The target is an ANR family transcriptional regulator from Enterobacter asburiae.

Target sequence: MTAERRGLGKEAEERYIMMATKAAELERSGEYCSAAKAWRHDALFALHQKNEVWAESRAVLCSYRVPVERGSST

Starting antibody Fv, with the heavy and light chains each numbered sequentially: VH: EVQLVESGGGLVQPGGSLRLSCEASEITLSYYVMNWVRQAPGKGLEWVSIISVSGRTNYADSVKGRFTISRDNSKNTMYLQMNSLRAEDTAVYYCARINYENGSGFWGQGTLVTVSS VL: QSVLTQPPSVSAAPGQKVTISCSGSSSSIADSDISWYQQLPGTAPKLLIYDNDERPSGIPDRFSGSKSGTSATLGITGLQTGDEADYYCGTLDYIGVRLVFGGGTKLTVL

Computed backbone of the complex, before any changes:
């Protein structure tokens, strides 16, 4: 076993956290279309089902917040 | 070195079935978003299927209902079950990961599937 | 439905620089992370660039990537005859949950 293999679970969790942090920042700044996309991307990389469900829920909520004018999310 | 090794390709008649395998070394496959990608002779790359870290799947429209991606974590192996094969499914099939961290082994070397009468 | 468009071919002499473009619809690339792949004749694709401009270990710095607006660019300097290959851009479509590839660009050296 290499050192890379022993650390892969920690790296996968750190990757998820980094992506989730970026998605949350977009959401806080009101970039709801971009935030919804970021949360859906983040969900693909969740190790834990609870985090996957959370990320998908944030994506849905962000999609509802997108202004009606143009660029409606989905 | 991280390696992805595909197997299970071969010659099959239209309507037949094959099961492709992708065995990973030096990584735990379930920590990565994994894909099957195919390339018909002389053509470009065509995405086939994805499996997420949590096990959620999706498929190209051209293979939905006929192909099934799956994973056996105890064997560190991903599979593509291909049913109702057609001539247009003839291609080299690659497994590929999309978690683009440090390291190597992002694509396997491919396994050839030929669908011909 | 977004399509990634690449020129079908580019060429340049050994030692020179070439760029390969990858264009999408107006918004499809702006929020996407673009990867580039090299496929030498008769071989599997190899990752050259990820996250728009990052190189995996072992890829020399004469390969570079950039993204601006609706376009991504692969740059190759100091061209060698061994760089003759097909080059693909690709991205993960978050909405469709699928990989999307460009049509590929054949690079000819000389």
């Amino acid at each position: 076993m290499t050192a890379e293999r022993r650390g892969l679970g920690k790296e996968a969790e750190e990757r998820y956290i980094m992506m989730a942090t970026k998605a949350a920042e977009l959401e806080r700044s009101g970039e709801y279309c971009s935030a919804a996309k970021a949360w859906r991307h983040d969900a693909l990389f969740a190790l834990h089902q609870k985090n996957e469900v959370w990320a998908e829920s944030r994506a849905v909520l962000c999609s509802y917040r997108v202004p009606v004018e143009r660029g409606s999310s989905t | 070195e991280v390696q992805l090794v595909e197997s299970g390709g071969g010659l099959v008649q239209p309507g037949g079935s094959l099961r492709l395998s992708c065995e990973a070394s030096e990584i735990t496959l379930s920590y990565y978003v994994m894909n099957w990608v195919r390339q018909a002779p002389g053509k470009g790359l065509e995405w086939v299927s994805i499996i997420s870290v949590s096990g959620r799947t999706n498929y190209a429209d051209s293979v939905k209902g006929r192909f099934t991606i799956s994973r056996d974590n105890s064997k560190n192996t991903m599979y593509l079950q291909m049913n109702s094969l057609r001539a247009e499914d003839t291609a080299v099939y690659y497994c590929a990961r999309i978690n683009y961290e440090n390291g190597s082994g992002f694509w396997g070397q491919g396994t050839l599937v030929t669908v011909s009468s | 439905q977004s399509v990634l468009t690449q020129p079908p071919s580019v060429s340049a002499a050994p030692g020179q620089k070439v760029t390969i473009s990858c264009s999408g619809s107006s918004s499809s690339i702006a929020d996407s992370d673009i990867s580039w792949y090299q496929q030498l004749p008769g071989t599997a694709p190899k990752l050259l660039i990820y996250d728009n401009d990052e190189r995996p270990s072992g890829i020399p710095d004469r390969f570079s990537g950039s993204k601006s607006g609706t376009s991504a660019t692969l740059g190759i300097t100091g061209l060698q005859t061994g760089d003759e290959a097909d080059y693909y851009c690709g991205t993960l479509d978050y909405i469709g949950v699928r990989l999307v590839f460009g049509g590929g660009t054949k690079l000819t050296v000389l």

All structures and binding outcomes here are a model's predictions, and none has been measured in the laboratory.

## Trial 1: Heavy 52 and 56

In CDR-H2, heavy Ser52 rests against target Leu44, and heavy Arg56 forms salt bridges with target Glu52 and Glu56. What do Ser52Asp and Arg56Lys do together?

The variant underperforms the starting design in silico and cannot be placed reliably on the target. Aspartate may sit poorly beside a leucine, or lysine may fail to match arginine's reach. The starting design remains the incumbent.

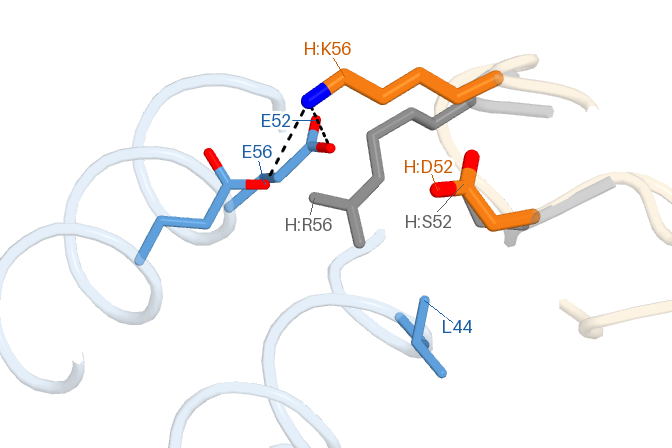
Heavy Ser52Asp and Arg56Lys near target Leu44, Glu52 and Glu56, with old side chains in gray, new ones in orange and target residues in blue. Each close-up shows one of several predicted models, with close polar atoms joined by dashes; the text counts only contacts that most of the models share.

## Trial 2: Heavy 54 and 99

Heavy Ser54 hydrogen-bonds to target Glu52, while heavy Asn99, in CDR-H3, grazes target Arg15. How does the design fare with Ser54Ala and Asn99Asp?

It outperforms the incumbent in silico, and both changes carry forward. The pose shifts: Ala54 makes a backbone hydrogen bond with target Ala46 and meets His48, while Asp99 holds no lasting contact. Light Asp31 trades its salt bridge with target Lys37 for a backbone hydrogen bond, and light Ile95 and Val97 lose their contacts. A closer fit to the target's loop may explain the gain, though neither change is tested alone.

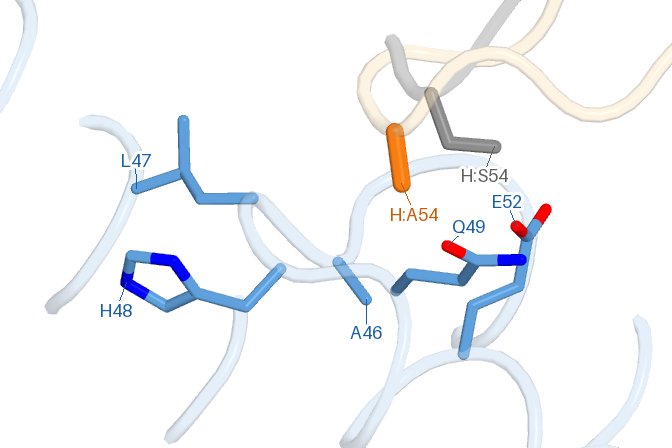
Heavy Ser54Ala beside target Ala46, Leu47, His48, Gln49 and Glu52.

## Trial 3: Heavy 56 and light 92

Heavy Arg56 now lies against target Glu52 and pairs with Glu56, and light Leu92, in CDR-L3, brushes target Leu44. What follows from heavy Arg56Glu with light Leu92Thr?

This pair underperforms badly in silico and is dropped. No dependable pose emerges. A negative charge facing the target's glutamates is a likely cause, although the threonine may contribute.

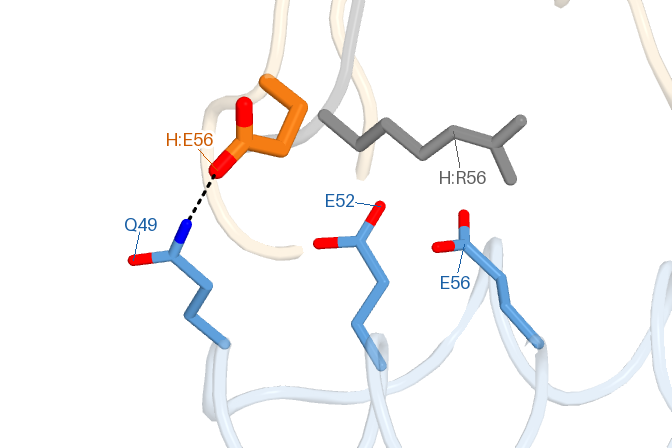
Heavy Arg56Glu with target Gln49, Glu52 and Glu56.

## Trial 4: Heavy 31 and 53

Heavy Tyr31, in CDR-H1, covers target Leu8, Gly9 and Leu47. Heavy Val53 contacts target Phe45, Ala46 and Leu47 and shares a backbone hydrogen bond with Leu44. How do Tyr31Leu and Val53Asn compare?

In silico they underperform, so the incumbent stays. The binding mode becomes uncertain. Both sites face largely nonpolar surface, where losing a broad ring or adding a polar amide could be costly.

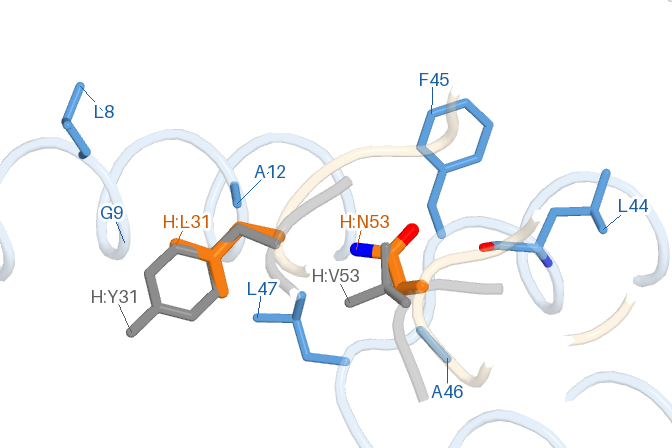
Heavy Tyr31Leu and Val53Asn among target Leu8, Gly9, Ala12 and Leu44 through Leu47.

## Trial 5: Heavy 52

Heavy Ser52 still sits against target Leu44. What happens when Ser52Gly removes its side chain?

The glycine variant underperforms in silico and is set aside. With no trustworthy pose to inspect, the reason is a guess: serine may fill a small space or steady a loop that glycine loosens.

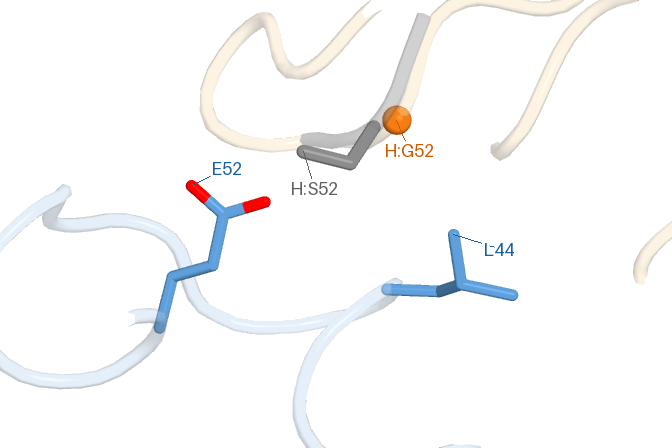
Heavy Ser52Gly near target Leu44 and Glu52.

## Trial 6: Heavy 53 and light 31

Heavy Val53 nestles against target residues Leu44 through Leu47, and light Asp31, in CDR-L1, has its backbone hydrogen bond with target Lys37. What comes of two aromatic changes, heavy Val53Phe and light Asp31Tyr?

They underperform by a wide margin in silico and are discarded. The model finds no convincing placement. Phenylalanine may be too bulky for valine's niche, but the tyrosine's effect cannot be separated out.

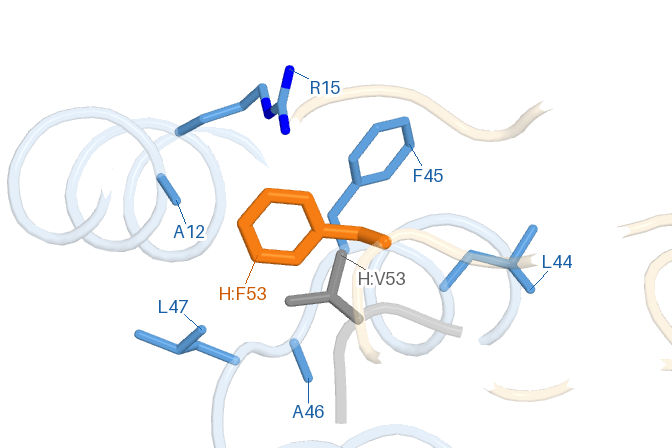
Heavy Val53Phe with target Ala12, Arg15 and Leu44 through Leu47.

## Trial 7: Light 94

Light Tyr94, in CDR-L3, lies along a target helix, touching Lys37, His41 and Leu44. What is the effect of Tyr94Leu?

Leucine outperforms tyrosine in silico and joins the incumbent. It keeps contact with target His41, picks up Arg40, and leaves Lys37 and Leu44. The smaller branched side chain probably fits better between the histidine ring and the arginine's hydrocarbon stem.

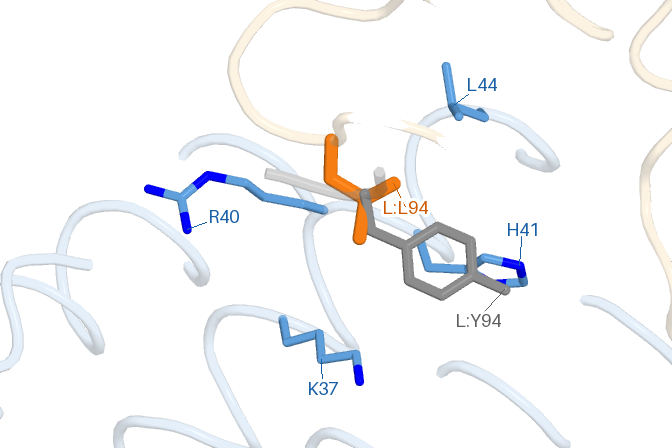
Light Tyr94Leu against target Lys37, Arg40, His41 and Leu44.

## Trial 8: Heavy 54 and 101

Heavy Ala54 touches target Glu52 and bonds to the backbone of Ala46, while heavy Glu101 forms a salt bridge with target Arg15. Where do Ala54Val and Glu101Ala leave the design?

It underperforms in silico, and neither change is kept. Val54 contacts target His48, Gln49 and Glu52 but lacks the Ala46 bond, and Ala101 loses hold of Arg15. Heavy Arg56 stops packing against target Glu52, and light Asp31 loses its bond to Lys37. The added nonpolar contact apparently cannot repay these losses.

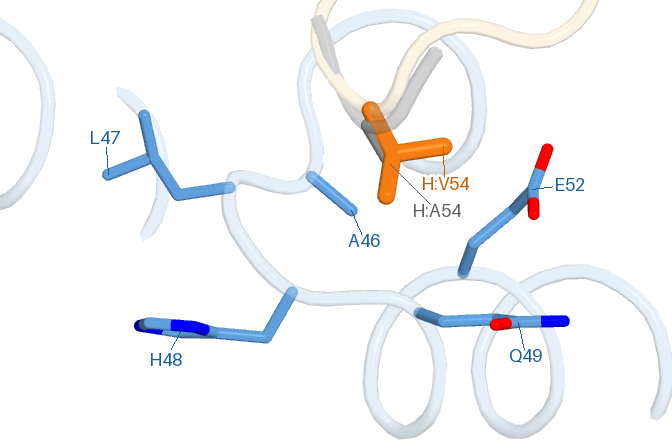
Heavy Ala54Val beside target Ala46 through Gln49 and Glu52.

## Trial 9: Heavy 56

In the incumbent, heavy Arg56 pairs with target Glu52 and Glu56. How does Arg56Trp, which offers a large ring in place of a charge, perform?

It underperforms heavily in silico and is rejected. Trp56 settles against target Leu44, and the salt bridges disappear. As the only change, it shows that arginine matters to the prediction, probably by complementing the acidic patch.

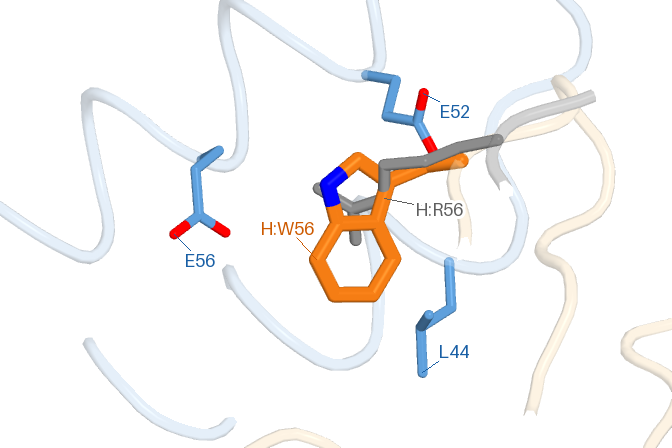
Heavy Arg56Trp with target Leu44, Glu52 and Glu56.

## Trial 10: Heavy 53

Heavy Val53 contacts target Leu44 through Leu47, including the backbone bond to Leu44. What does Val53His do on its own?

The result is a large underperformance in silico, and valine stays. His53 still reaches target Phe45, Ala46 and Leu47 but loses Leu44, and neighbouring heavy Ala54 loses its bond to Ala46. A larger, more polar ring seems to disturb the loop's close fit, in line with the phenylalanine and asparagine variants.

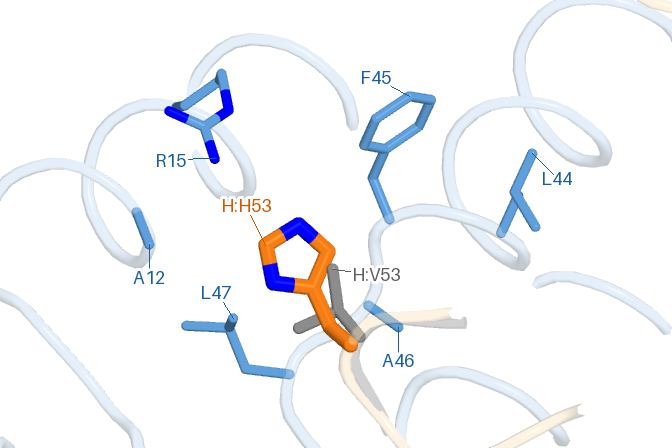
Heavy Val53His near target Ala12, Arg15 and Leu44 through Leu47.

## Trial 11: Heavy 26 and 56

Heavy Glu26, in CDR-H1, only skims target Leu8, whereas heavy Arg56 engages target Glu52 and Glu56. What is the result of Glu26Met with Arg56His?

The incumbent holds, as this variant underperforms in silico. Met26 makes only glancing contact with target Glu4 and Leu8, and His56 hardly reaches Glu52. Histidine is shorter than arginine and mostly uncharged at neutral pH, so the missing salt bridges are the likely cost.

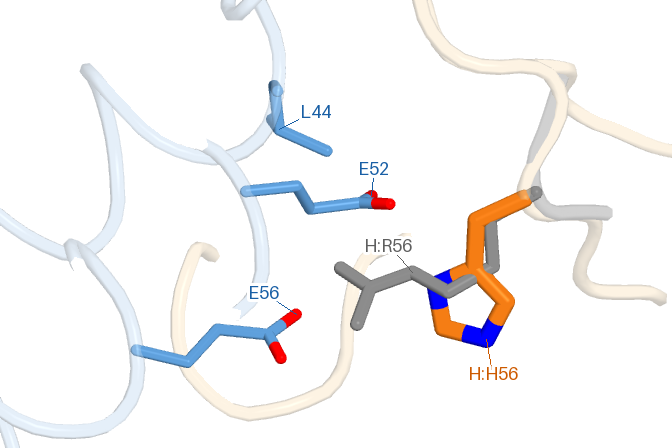
Heavy Arg56His with target Leu44, Glu52 and Glu56.

## Trial 12: Heavy 31 and 52

Heavy Tyr31 now spans target Leu8, Gly9, Ala12 and Leu47, with a backbone hydrogen bond to Arg15, and heavy Ser52 touches target Leu44. What about Tyr31Trp with Ser52Asp?

In silico the combination underperforms severely and goes no further. Its position on the target is unresolved. Aspartate, also present in trial 1, may be unwelcome near Leu44 and the target's glutamates, and tryptophan may overfill the tyrosine's site.

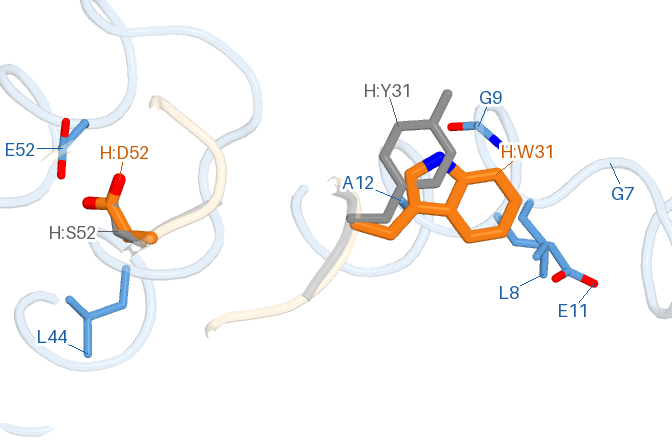
Heavy Tyr31Trp and Ser52Asp, laid onto the earlier design's pose, with target Gly7, Leu8, Gly9, Glu11, Ala12, Leu44 and Glu52.

## Trial 13: Heavy 52 and 54

Heavy Ser52 meets target Leu44, and heavy Ala54 meets target Ala46 and Glu52. How do the larger side chains of Ser52Trp and Ala54His fare?

They underperform sharply in silico, leaving the incumbent in place. Trp52 touches target Leu44 and Glu52, and His54 keeps only the Ala46 backbone bond. However, heavy Val53 no longer packs against target Ala46, nor heavy Arg56 against Glu52, and light Asp31 loses its Lys37 bond. The added bulk probably dislodges neighbouring contacts.

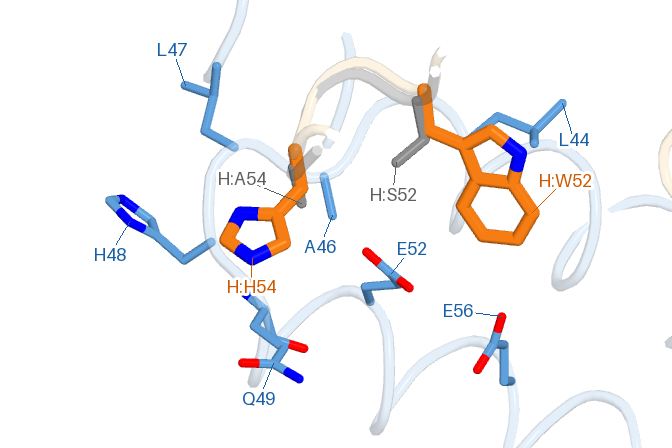
Heavy Ser52Trp and Ala54His with target Leu44, Ala46 through Gln49, Glu52 and Glu56.

## Trial 14: Heavy 98 and 100

Neither heavy Ile98 nor heavy Tyr100, both in CDR-H3, holds a consistent contact with the target in the incumbent. What do Ile98Ser and Tyr100Pro bring?

Together they outperform in silico, and both are adopted. Pro100 packs against target Arg15 and Phe45, and Ser98 lightly touches Phe45. Proline's rigid ring and the smaller serine may let the loop settle closer, though their shares of the gain are unknown.

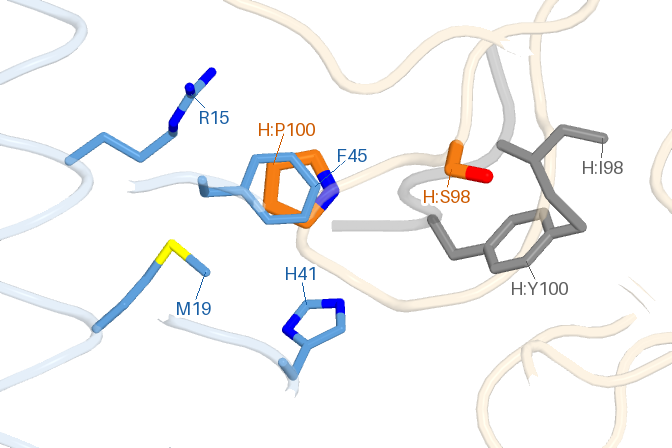
Heavy Ile98Ser and Tyr100Pro, with the old binder laid onto the new pose, near target Arg15, Met19, His41 and Phe45.

## Trial 15: Light 56

Light Pro56, in CDR-L2, has no regular contact with the target. Does Pro56Ala make a difference?

The variant roughly matches the incumbent in silico and is not taken up. Alanine makes no stable contact either, which probably explains the tie.

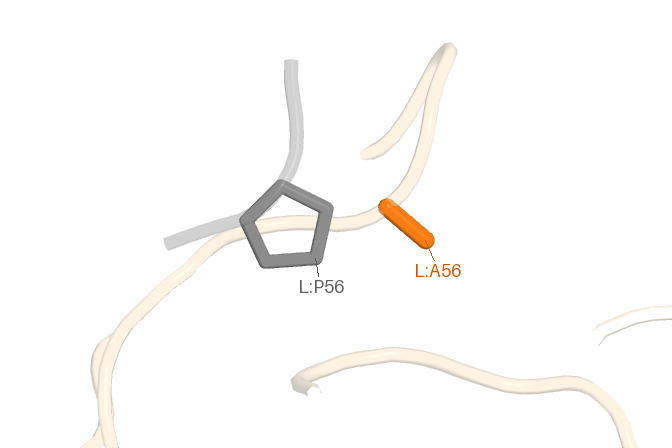
Light Pro56Ala, with no target residue close enough to be drawn.

## Trial 16: Heavy 28 and 53

Heavy Thr28, in CDR-H1, grazes target Arg5 and Leu8, and heavy Val53 retains its contacts from target Leu44 through Leu47. How do Thr28Gly and Val53Pro turn out?

This design outperforms in silico and becomes the incumbent. Gly28 stays clear of the target, but neighbouring heavy Ile27 now packs against target Glu4, Arg5 and Leu8. Pro53 keeps Phe45 and Leu47, giving up Ala46 and Leu44, backbone bond included. Hydrogen bonds from heavy Tyr31 to target Arg15 and from heavy Asn102 to target His41 also go.

Glycine may free CDR-H1 to bring Ile27 into play, while proline stays compact and nonpolar, unlike the other replacements at 53. Either change could account for the gain.

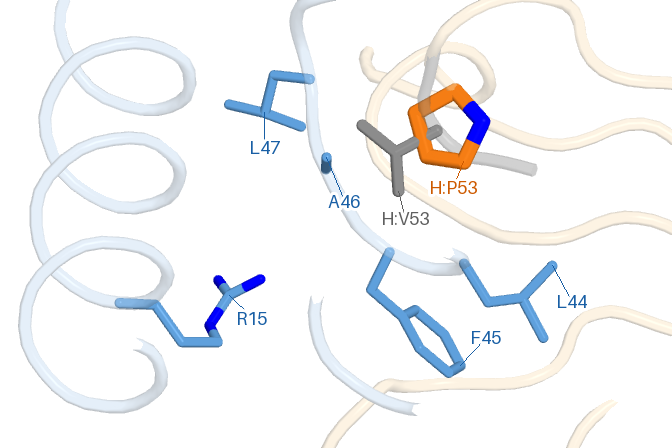
Heavy Val53Pro with target Arg15 and Leu44 through Leu47.

## Trial 17: Heavy 98

Heavy Ser98 now rests against target Phe45. What does Ser98Gln do there?

It performs about level with the incumbent in silico, so serine stays. Gln98 also contacts Phe45, while heavy Glu101 loses its packing and salt bridge with target Arg15. The contacts do not explain why that loss costs so little.

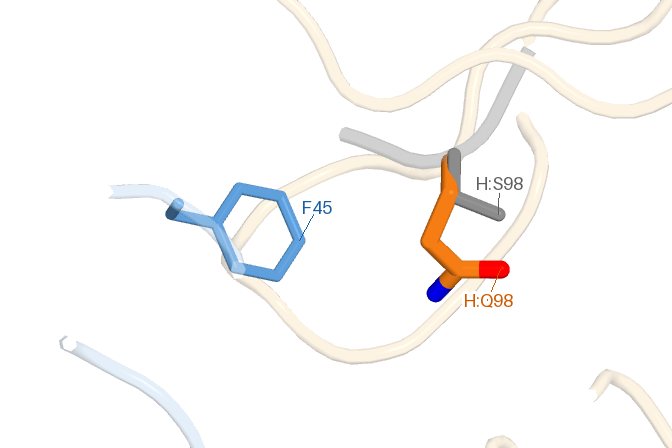
Heavy Ser98Gln beside target Phe45.

## What the target wants

The best design is the one from trial 16, carrying heavy Thr28Gly, Val53Pro, Ser54Ala, Ile98Ser, Asn99Asp and Tyr100Pro, plus light Tyr94Leu. It far outperforms the starting design in silico, with a confidently predicted interface.

Its sequence: VH: EVQLVESGGGLVQPGGSLRLSCEASEIGLSYYVMNWVRQAPGKGLEWVSIISPAGRTNYADSVKGRFTISRDNSKNTMYLQMNSLRAEDTAVYYCARSDPENGSGFWGQGTLVTVSS VL: QSVLTQPPSVSAAPGQKVTISCSGSSSSIADSDISWYQQLPGTAPKLLIYDNDERPSGIPDRFSGSKSGTSATLGITGLQTGDEADYYCGTLDLIGVRLVFGGGTKLTVL

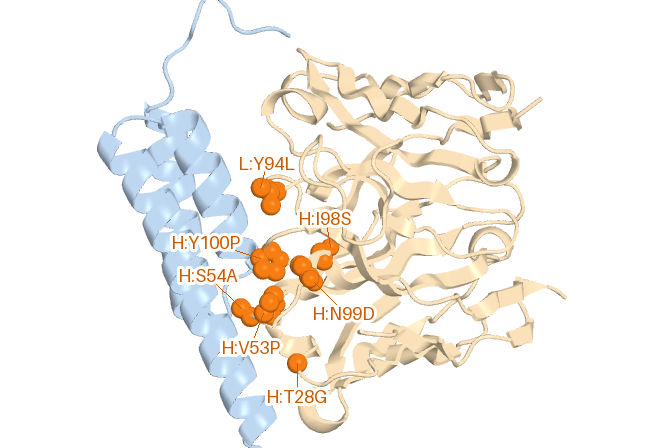
The whole final complex, with the target in pale blue, the binder in pale orange and side chains that differ from the start as orange spheres.

The predictions favor close nonpolar packing around target Leu44, Phe45 and Leu47, supplied by heavy Val33, Pro53 and Pro100 and light Leu92. Heavy Ile27 and Tyr31 extend that cover over the target helix bearing Leu8, and light Leu94 suits target Arg40 and His41 better than tyrosine does.

In CDR-H2 they favor small side chains: serine at heavy 52, a compact nonpolar residue at 53, and alanine at 54, whose backbone bonds to target Ala46. Heavy 56 does best as arginine, facing target Glu52 and Glu56. Acidic heavy Glu101 and light Asp33 pair with target Arg15 and Lys37, although the Arg15 salt bridge appears dispensable. Heavy 98 accepts serine or glutamine, and light 56 proline or alanine.

The predictions argue against bulk at heavy 52 through 54, aspartate or glycine at 52, polar replacements at 53, and any tested substitute for heavy Arg56 or Tyr31. Several of these warnings rest on paired changes, and the clearest single-change evidence is for keeping heavy Arg56 and Ser52 and avoiding histidine at heavy 53.